Side-chain replacements in a minibinder against a DUF1643 domain-containing protein

The target was a DUF1643 domain-containing protein from Bacillales, and the sequence used may represent a single domain of it. The site was a largely helical surface with an adjoining loop.

Target sequence: MNYYFKEYVDSRSLNICPSDANELNHRYSIEIPFINRSSDNPVAYVVCKNPSKAGLIENNRVKSDKTANKLSKYFYERGYSKLVILNLASVYATDLGTYSHASIRDLVNVRENNQELRKQLSRFRPEIDTVAVGWGMKNKIKGSKVDYDQRIDEVLEIIKCYTEKIHKYPSELSYPIHPANSGGWNNEELVLF

The starting design was a minibinder of 63 residues: SREEKVEEAKAILAELQSLPRRSREAERLIKLIQFALKDGLPPIPGEEVAEYQRRRAAILAAQ

Modelled complex:
């Protein structure tokens, strides 16, 4: 299914890191600003699993995906000025289990991904902004040297250098529900993780 | 330059690690700088290192 950014997204002001994410097949962050908002409004920083399609360019048009649209709707409706999507892993994939052993170095750009995590979180305003997590169920990454649980712990340690208040969408699951899951990121307020 | 910012980050780290008693805020900044030196500063490091300086100032003022 093809997704495009909604009308309340200032799609000309999207900021995708790295700027060559399309050629590199990695995205460390995407900043999704909303129209008619100011810096007085809060910013949402959300850590997901890995990018699917949002930020890739096709026919001179920047694509979105289910995750980006779901999160954009959720935070726009709550008065936020901008959504920043961050990830445990930076490689674009709909299913991480599809990658071969031979491409492992291109799949896991941990150093650059960590650099961008710190850059984005350095802009976090503790009394205004929100940090949330929604990386979903543990998946085995074929050919990856990155342990899923170890990566989660590393990212949590980085986040905790900036804030103790980490949020999630409420659920009974043992992991923070992913925005692409139809059972989450809709009508409930976020809770502490 | 990036090299100058790396040296600045190292100097802040050494200063904080030398404190006889360290606040929670000092420990968080020490950990953050350790991550930065391990994973490298970004290509344009000034914004991140400026944040370290602001936190450093607040930590030392609270001592």
């Amino acid at each position: 299914m093809n997704y495009y950014f909604k009308e309340y997204v200032d799609s000309r002001s999207l900021n995708i890191c790295p700027s060559d994410a399309n050629e590199l097949n990695h995205r460390y962050s995407i900043e999704i600003p909303f129209i008619n908002r100011s810096s007085d409004n809060p910013v949402a920083y959300v850590v997901c699993k890995n990018p699917s399609k949002a930020g890739l360019i096709e026919n001179n048009r920047v694509k979105s995906d289910k995750t980006a649209n779901k999160l954009s709707k959720y935070f726009y409706e709550r008065g936020y000025s901008k959504l920043v999507i961050l990830n445990l892993a930076s490689v674009y994939a709909t299913d991480l289990g599809t990658y071969s052993h031979a491409s492992i170095r291109d799949l896991v750009n941990v150093r650059e991904n960590n650099q961008e995590l710190r850059k984005q979180l350095s802009r976090f305003r503790p009394e205004i902004d929100t940090v949330a997590v929604g990386w979903g169920m543990k998946n085995k990454i074929k050919g990856s040297k990155v342990d899923y649980d170890q990566r989660i712990d590393e990212v949590l340690e980085i986040i905790k250098c900036y804030t103790e208040k980490i949020h999630k969408y409420p659920s009974e699951l043992s992991y923070p529900i992913h925005p692409a899951n139809s059972g989450g990121w809709n009508n409930e307020e976020l809770v502490l993780f | 330059s990036r090299e100058e910012k790396v040296e600045e980050a190292k100097a802040i780290l050494a200063e904080l690690q030398s404190l006889p008693r360290r606040s929670r805020e000092a420990e968080r900044l020490i950990k953050l700088i350790q991550f930065a030196l391990k994973d490298g500063l970004p290509p344009i490091p000034g914004e991140e290192v400026a944040e370290y300086q602001r936190r450093r100032a607040a930590i030392l003022a609270a001592q």

All structures and effects on binding described here were predicted rather than measured, and they may be mistaken.

One helical stretch of the site presented target R111, N114, Q115, R118, K119, S122 and R123. Another presented E157, I158, K160, C161 and Y162, followed by T163 and E164 in the loop. The binder met this surface with its second helix, its third helix and the loop between them. In the second helix, L32 packed against target R118, C161 and Y162, while K31 formed a salt bridge with target E157. Each candidate was made from the best design so far, called the incumbent, and compared with it. Replacements always refer to the binder.

When A36Y was put into the binder, predicted affinity for the target fell sharply. A36, in the second helix, had packed against target R118, whereas the tyrosine variant could not be placed on the target with confidence. Alanine allows a helix to lie very close to its partner, and there was probably no room for an aromatic ring. The starting design remained the incumbent.

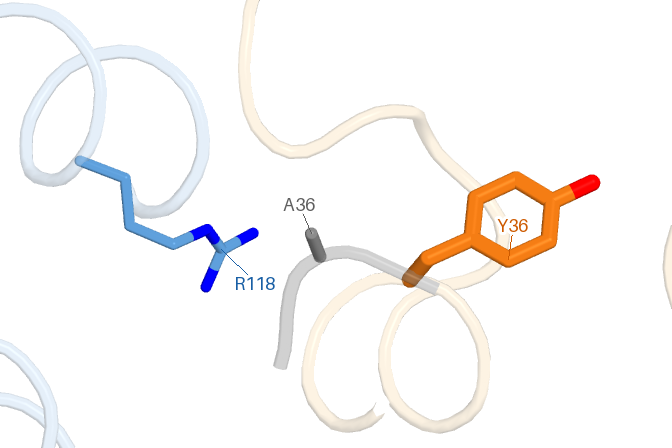
A36Y is shown with target R118; in the close-ups the old side chain is gray, the new one orange and the target's residues blue. The close-ups each come from a single predicted structure, whose polar contacts are dashed; some don't hold up in repeat predictions, and the text doesn't count them.

For E48D, predicted binding deteriorated greatly relative to the incumbent. E48, in the third helix, had both packed against target R118 and formed a salt bridge with it. No reliable binding arrangement emerged with aspartate. Since aspartate keeps the charge but is one methylene shorter, the result suggested that reach mattered, although its weaker preference for helices may also have contributed.

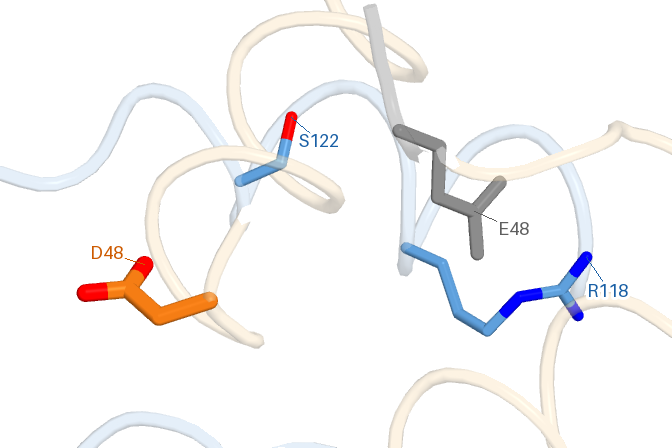
E48D is shown with target R118 and S122, the variant overlaid on the earlier design's pose.

Binding affinity following R24E+L41F+R55H was computed to be far lower. R24, in the second helix, had formed a salt bridge with target E164, and R55, in the third, had hydrogen-bonded to the backbone of target C161. L41, in the loop, had only grazed target Q115 and R118. The variant's position on the target was uncertain. Glutamate at 24 could have repelled E164, and histidine at 55 could have fallen short of the backbone, but the effects could not be separated.

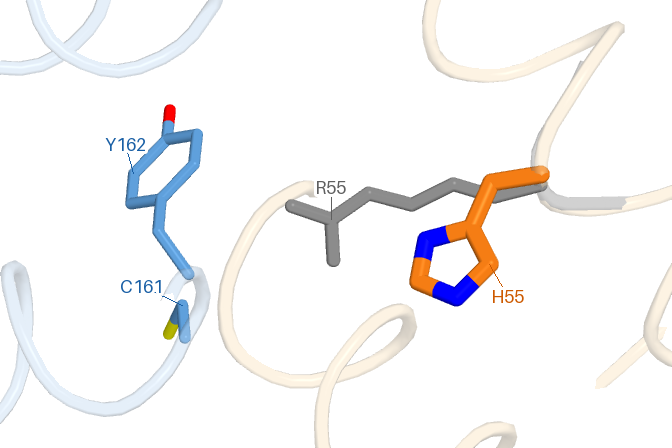
R55H is shown with target C161 and Y162, the variant overlaid on the earlier design's pose.

K38N+E47M+E51D was predicted to give a much worse binder. K38, in the second helix, had hydrogen-bonded to target R111 through its backbone. In the third helix, E47 had formed a salt bridge with target R123, and E51 had lightly touched target S122. No dependable model of the complex was obtained. Methionine cannot form a salt bridge, and asparagine and aspartate both tend to weaken helices, so several explanations remained open.

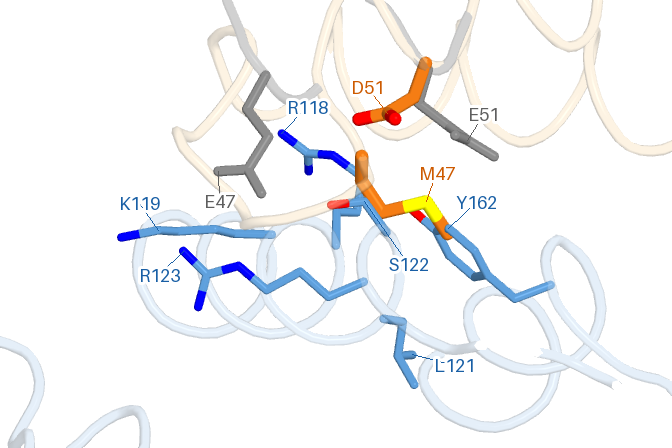
E47M+E51D is shown with target residues including S122, R123 and Y162, the variant overlaid on the earlier design's pose.

With R24H in the binder, predicted affinity fell. The salt bridge from R24 to target E164 gave way to a marginal contact, and the backbone hydrogen bond from binder K38 to target R111 also disappeared. Histidine is shorter than arginine and mostly uncharged at neutral pH, which probably made it a poorer partner for the glutamate. The starting design was again retained.

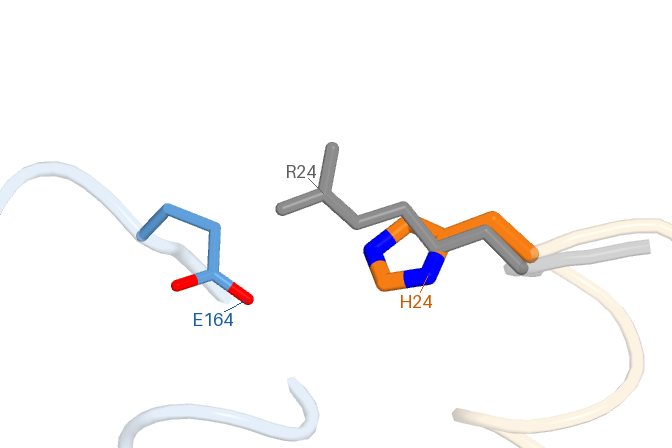
R24H is shown with target E164.

Relative to the incumbent, R55V greatly weakened predicted binding. The hydrogen bond from R55 to the backbone of target C161 was lost, and the binder adopted a different pose in which V55 packed against target E172. A valine side chain is short and cannot donate a hydrogen bond. The shift suggested that the arginine had helped to fix the binder's position on the site.

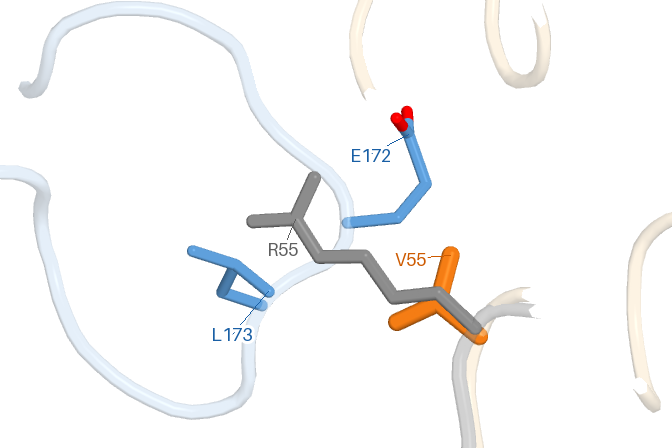
R55V is shown with target E172 and L173, the old binder overlaid on the new pose.

Computed affinity following I44D turned out higher. Neither isoleucine nor aspartate at this loop position made a steady contact with the target. Elsewhere, binder D39 gained a salt bridge with target R118 and a backbone hydrogen bond to target R111, while K38 lost its own bond to R111. The effect therefore appeared indirect. Aspartate may have altered the loop's preferred shape or complemented the positive charge of the arginine-rich helix, but the contacts did not establish a cause. I44D was carried forward in the new incumbent.

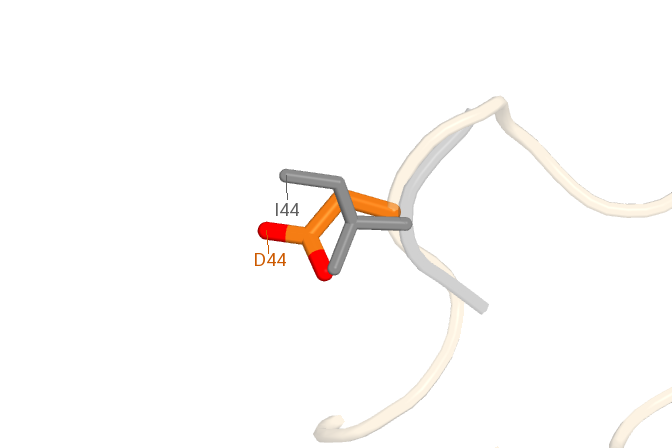
I44D is shown alone, with no target residue close enough to be drawn.

D39W was modelled as a much poorer binder. At the end of the second helix, D39 had hydrogen-bonded to and packed against target N114, formed the salt bridge with R118, and bonded through its backbone to R111 and Q115. The tryptophan variant had no well-defined placement. A large, uncharged ring system probably could neither fit this polar junction nor reproduce the bonds of a carboxylate.

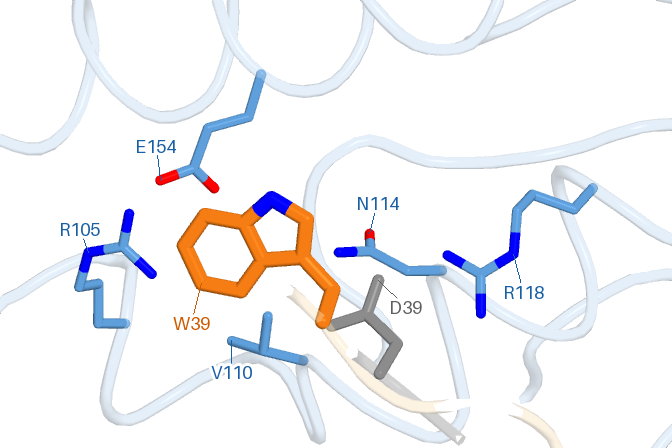
D39W is shown with target R105, V110, N114, R118 and E154.

Putting D39Q+G40N+E47S into the binder lowered predicted affinity steeply. The replacements removed the carboxylates that had paired D39 with target R118 and E47 with target R123. They also added a side chain at G40, a loop residue whose backbone had hydrogen-bonded to target Q115 and R118. The new contacts were unknown because the variant could not be docked convincingly. Glycine may have permitted a particularly close approach, but its contribution was not isolated from the loss of charge.

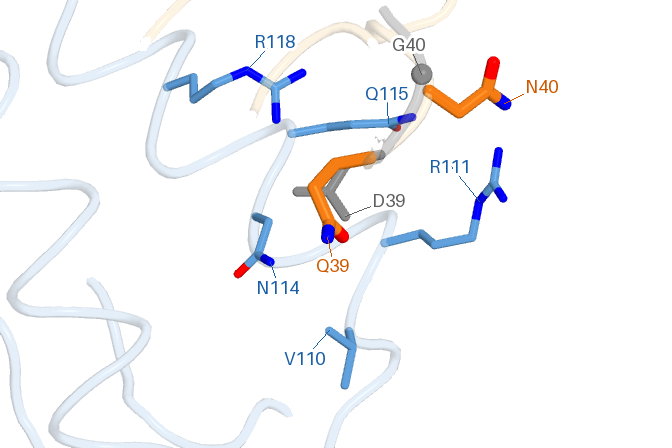
D39Q+G40N is shown with target residues including R111, N114, Q115 and R118, the variant overlaid on the earlier design's pose.

For L41R+E47V+E48L, predicted binding was far weaker than that of the incumbent. L41 had been in slight contact with target Q115 and R118, while E47 and E48 had formed salt bridges with target R123 and R118, respectively. No trustworthy pose was found. Together the replacements removed negative charge and added positive charge opposite a basic helix, a plausible mismatch that could not be assigned to any one of them. The I44D design stayed in place.

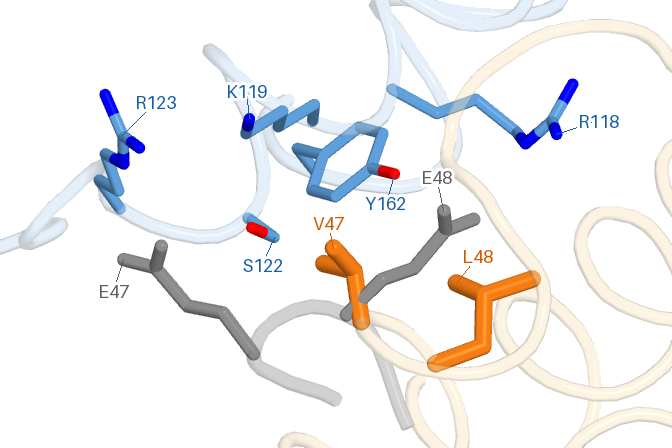
E47V+E48L is shown with target residues including R118, K119 and R123, the variant overlaid on the earlier design's pose.

Affinity after E51F was predicted to be higher. In the incumbent, E51 of the third helix had packed against target S122. Phenylalanine kept that contact and also packed against target Y162, touching both helical stretches of the site. The glutamate had formed no salt bridge with the target, so exchanging it for a ring probably added nonpolar contact at little cost. The candidate improved even though binder D39 lost its salt bridge with R118, and the incumbent became I44D+E51F.

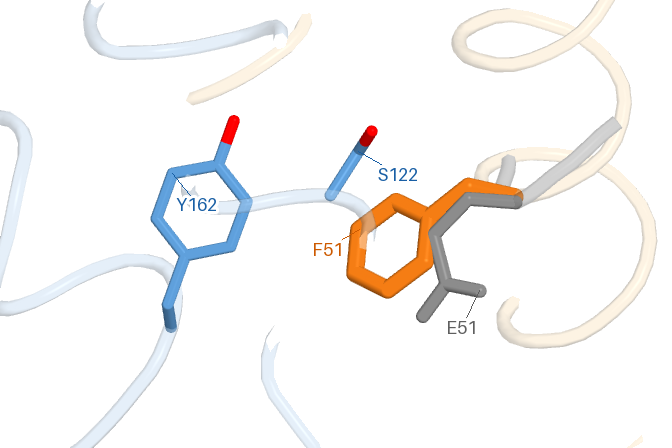
E51F is shown with target S122 and Y162.

K31R+F35L+P42I was computed to make a better binder. In the second helix, R31 preserved the lysine's salt bridge with target E157 and its packing on C161. L35 still packed against target E157 and I158 but gave up the phenylalanine's contact with C161. In the loop, P42 had only brushed target Q115 and R118, whereas I42 packed against Q115 and K119. Binder E47 and E48 lost some packing but kept their salt bridges. Isoleucine lying along the nonpolar parts of long polar side chains offered one explanation, although no replacement was tested alone. All three joined I44D and E51F in the incumbent.

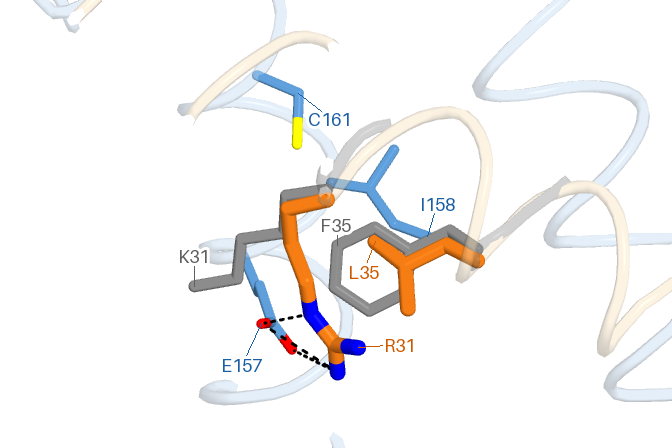
K31R+F35L is shown with target E157, I158 and C161.

When D39P was introduced, predicted affinity dropped sharply. In this incumbent, D39 had packed against and hydrogen-bonded to target N114, and its backbone had bonded to Q115. The proline variant yielded no credible arrangement. Proline lacks both a polar side chain and a backbone amide hydrogen, and it may have distorted the end of the helix. Together with D39W, this suggested a preference for a compact polar residue.

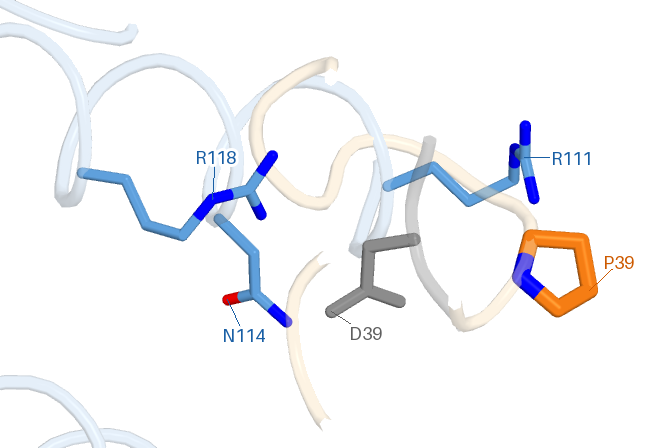
D39P is shown with target R111, N114 and R118, the variant overlaid on the earlier design's pose.

Against the incumbent, R55W caused a large deterioration in predicted binding. Tryptophan made no lasting target contact in place of the arginine's hydrogen bond to the C161 backbone. Binder R28 also lost its bond to the backbone of target Y162 and instead packed and formed a salt bridge with E164, while the backbone of binder D39 gained a bond to target R111. These gains evidently did not compensate. As with valine and histidine, the likely deficit was a long, flexible donor able to reach the target backbone.

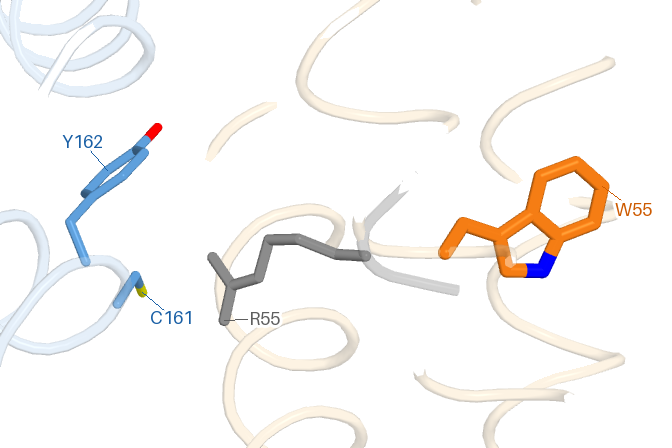
R55W is shown with target C161 and Y162.

Modelled affinity following L41Y was much lower. Leucine had scarcely touched target Q115 and R118, whereas tyrosine packed against R111. Binder P43 gained packing on target Q115, and D39 regained its salt bridge with R118. However, D39 lost its hydrogen bond and packing with target N114, and L35 lost contact with target I158. The ring appeared to win a new contact by unseating the second helix, so a residue with little direct contact was not necessarily free to change.

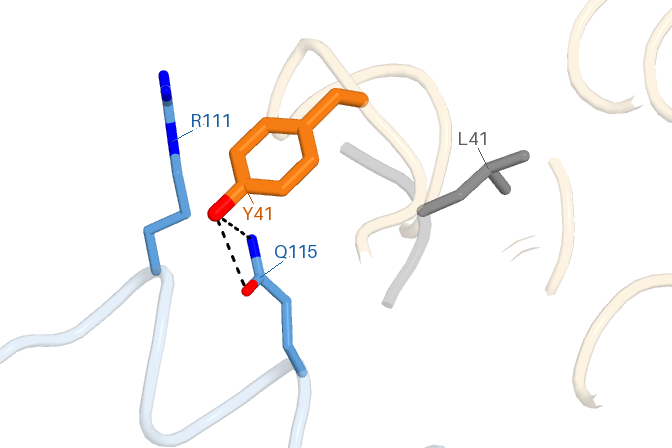
L41Y is shown with target R111 and Q115, the old binder overlaid on the new pose.

R28Y+E47Y+R55Y was predicted to be a far worse binder. R28, in the second helix, had hydrogen-bonded to the backbone of target K160 and Y162, R55 had bonded to that of C161, and E47 had paired with target R123. The variant's binding mode was unresolved. Arginines are well suited to the exposed carbonyl groups at the end of a helix, and tyrosines probably could not replace them or the glutamate, though the individual effects were unknown. The incumbent was unchanged.

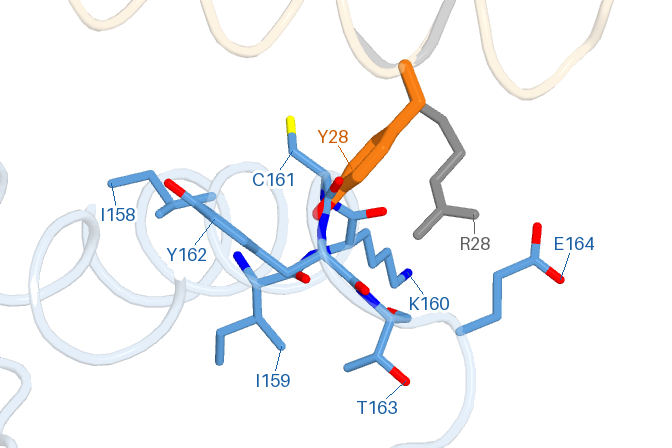
R28Y is shown with target residues including K160, C161, Y162 and E164, the variant overlaid on the earlier design's pose.

The best design overall was K31R+F35L+P42I+I44D+E51F. It was predicted to bind far better than the starting design, and its interface was modelled with confidence.

Final sequence: SREEKVEEAKAILAELQSLPRRSREAERLIRLIQLALKDGLIPDPGEEVAFYQRRRAAILAAQ

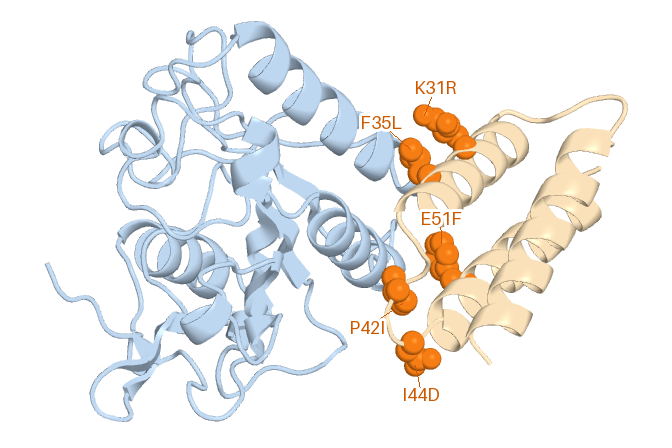
The whole final complex is shown with the target in pale blue, the binder in pale orange and the side chains that differ from the start as orange spheres.

Overall, the predictions favored a binder that matched the two differently charged sides of the site. On one side, long basic residues at binder positions 24 and 31 paired with target E164 and E157, while R28 and R55 bonded to the target backbone from K160 to Y162. On the other, glutamates at binder positions 47 and 48 paired with target R123 and R118, and a compact aspartate at 39, beside G40, engaged target N114 and Q115. Single replacements supported keeping R24, D39, E48 and R55, whereas R28, G40 and E47 were changed only in combinations.

Between these polar contacts, the predictions favored nonpolar packing from binder L32, a small residue at 36 and phenylalanine at 51 against target S122 and Y162. L35 and I42 were favored only as a set with R31, and aspartate at 44 helped without a steady target contact. The changes to avoid, according to the models, were bulky aromatic residues at 36, 39, 41 and 55, proline at 39, and shorter side chains at 24, 48 and 55.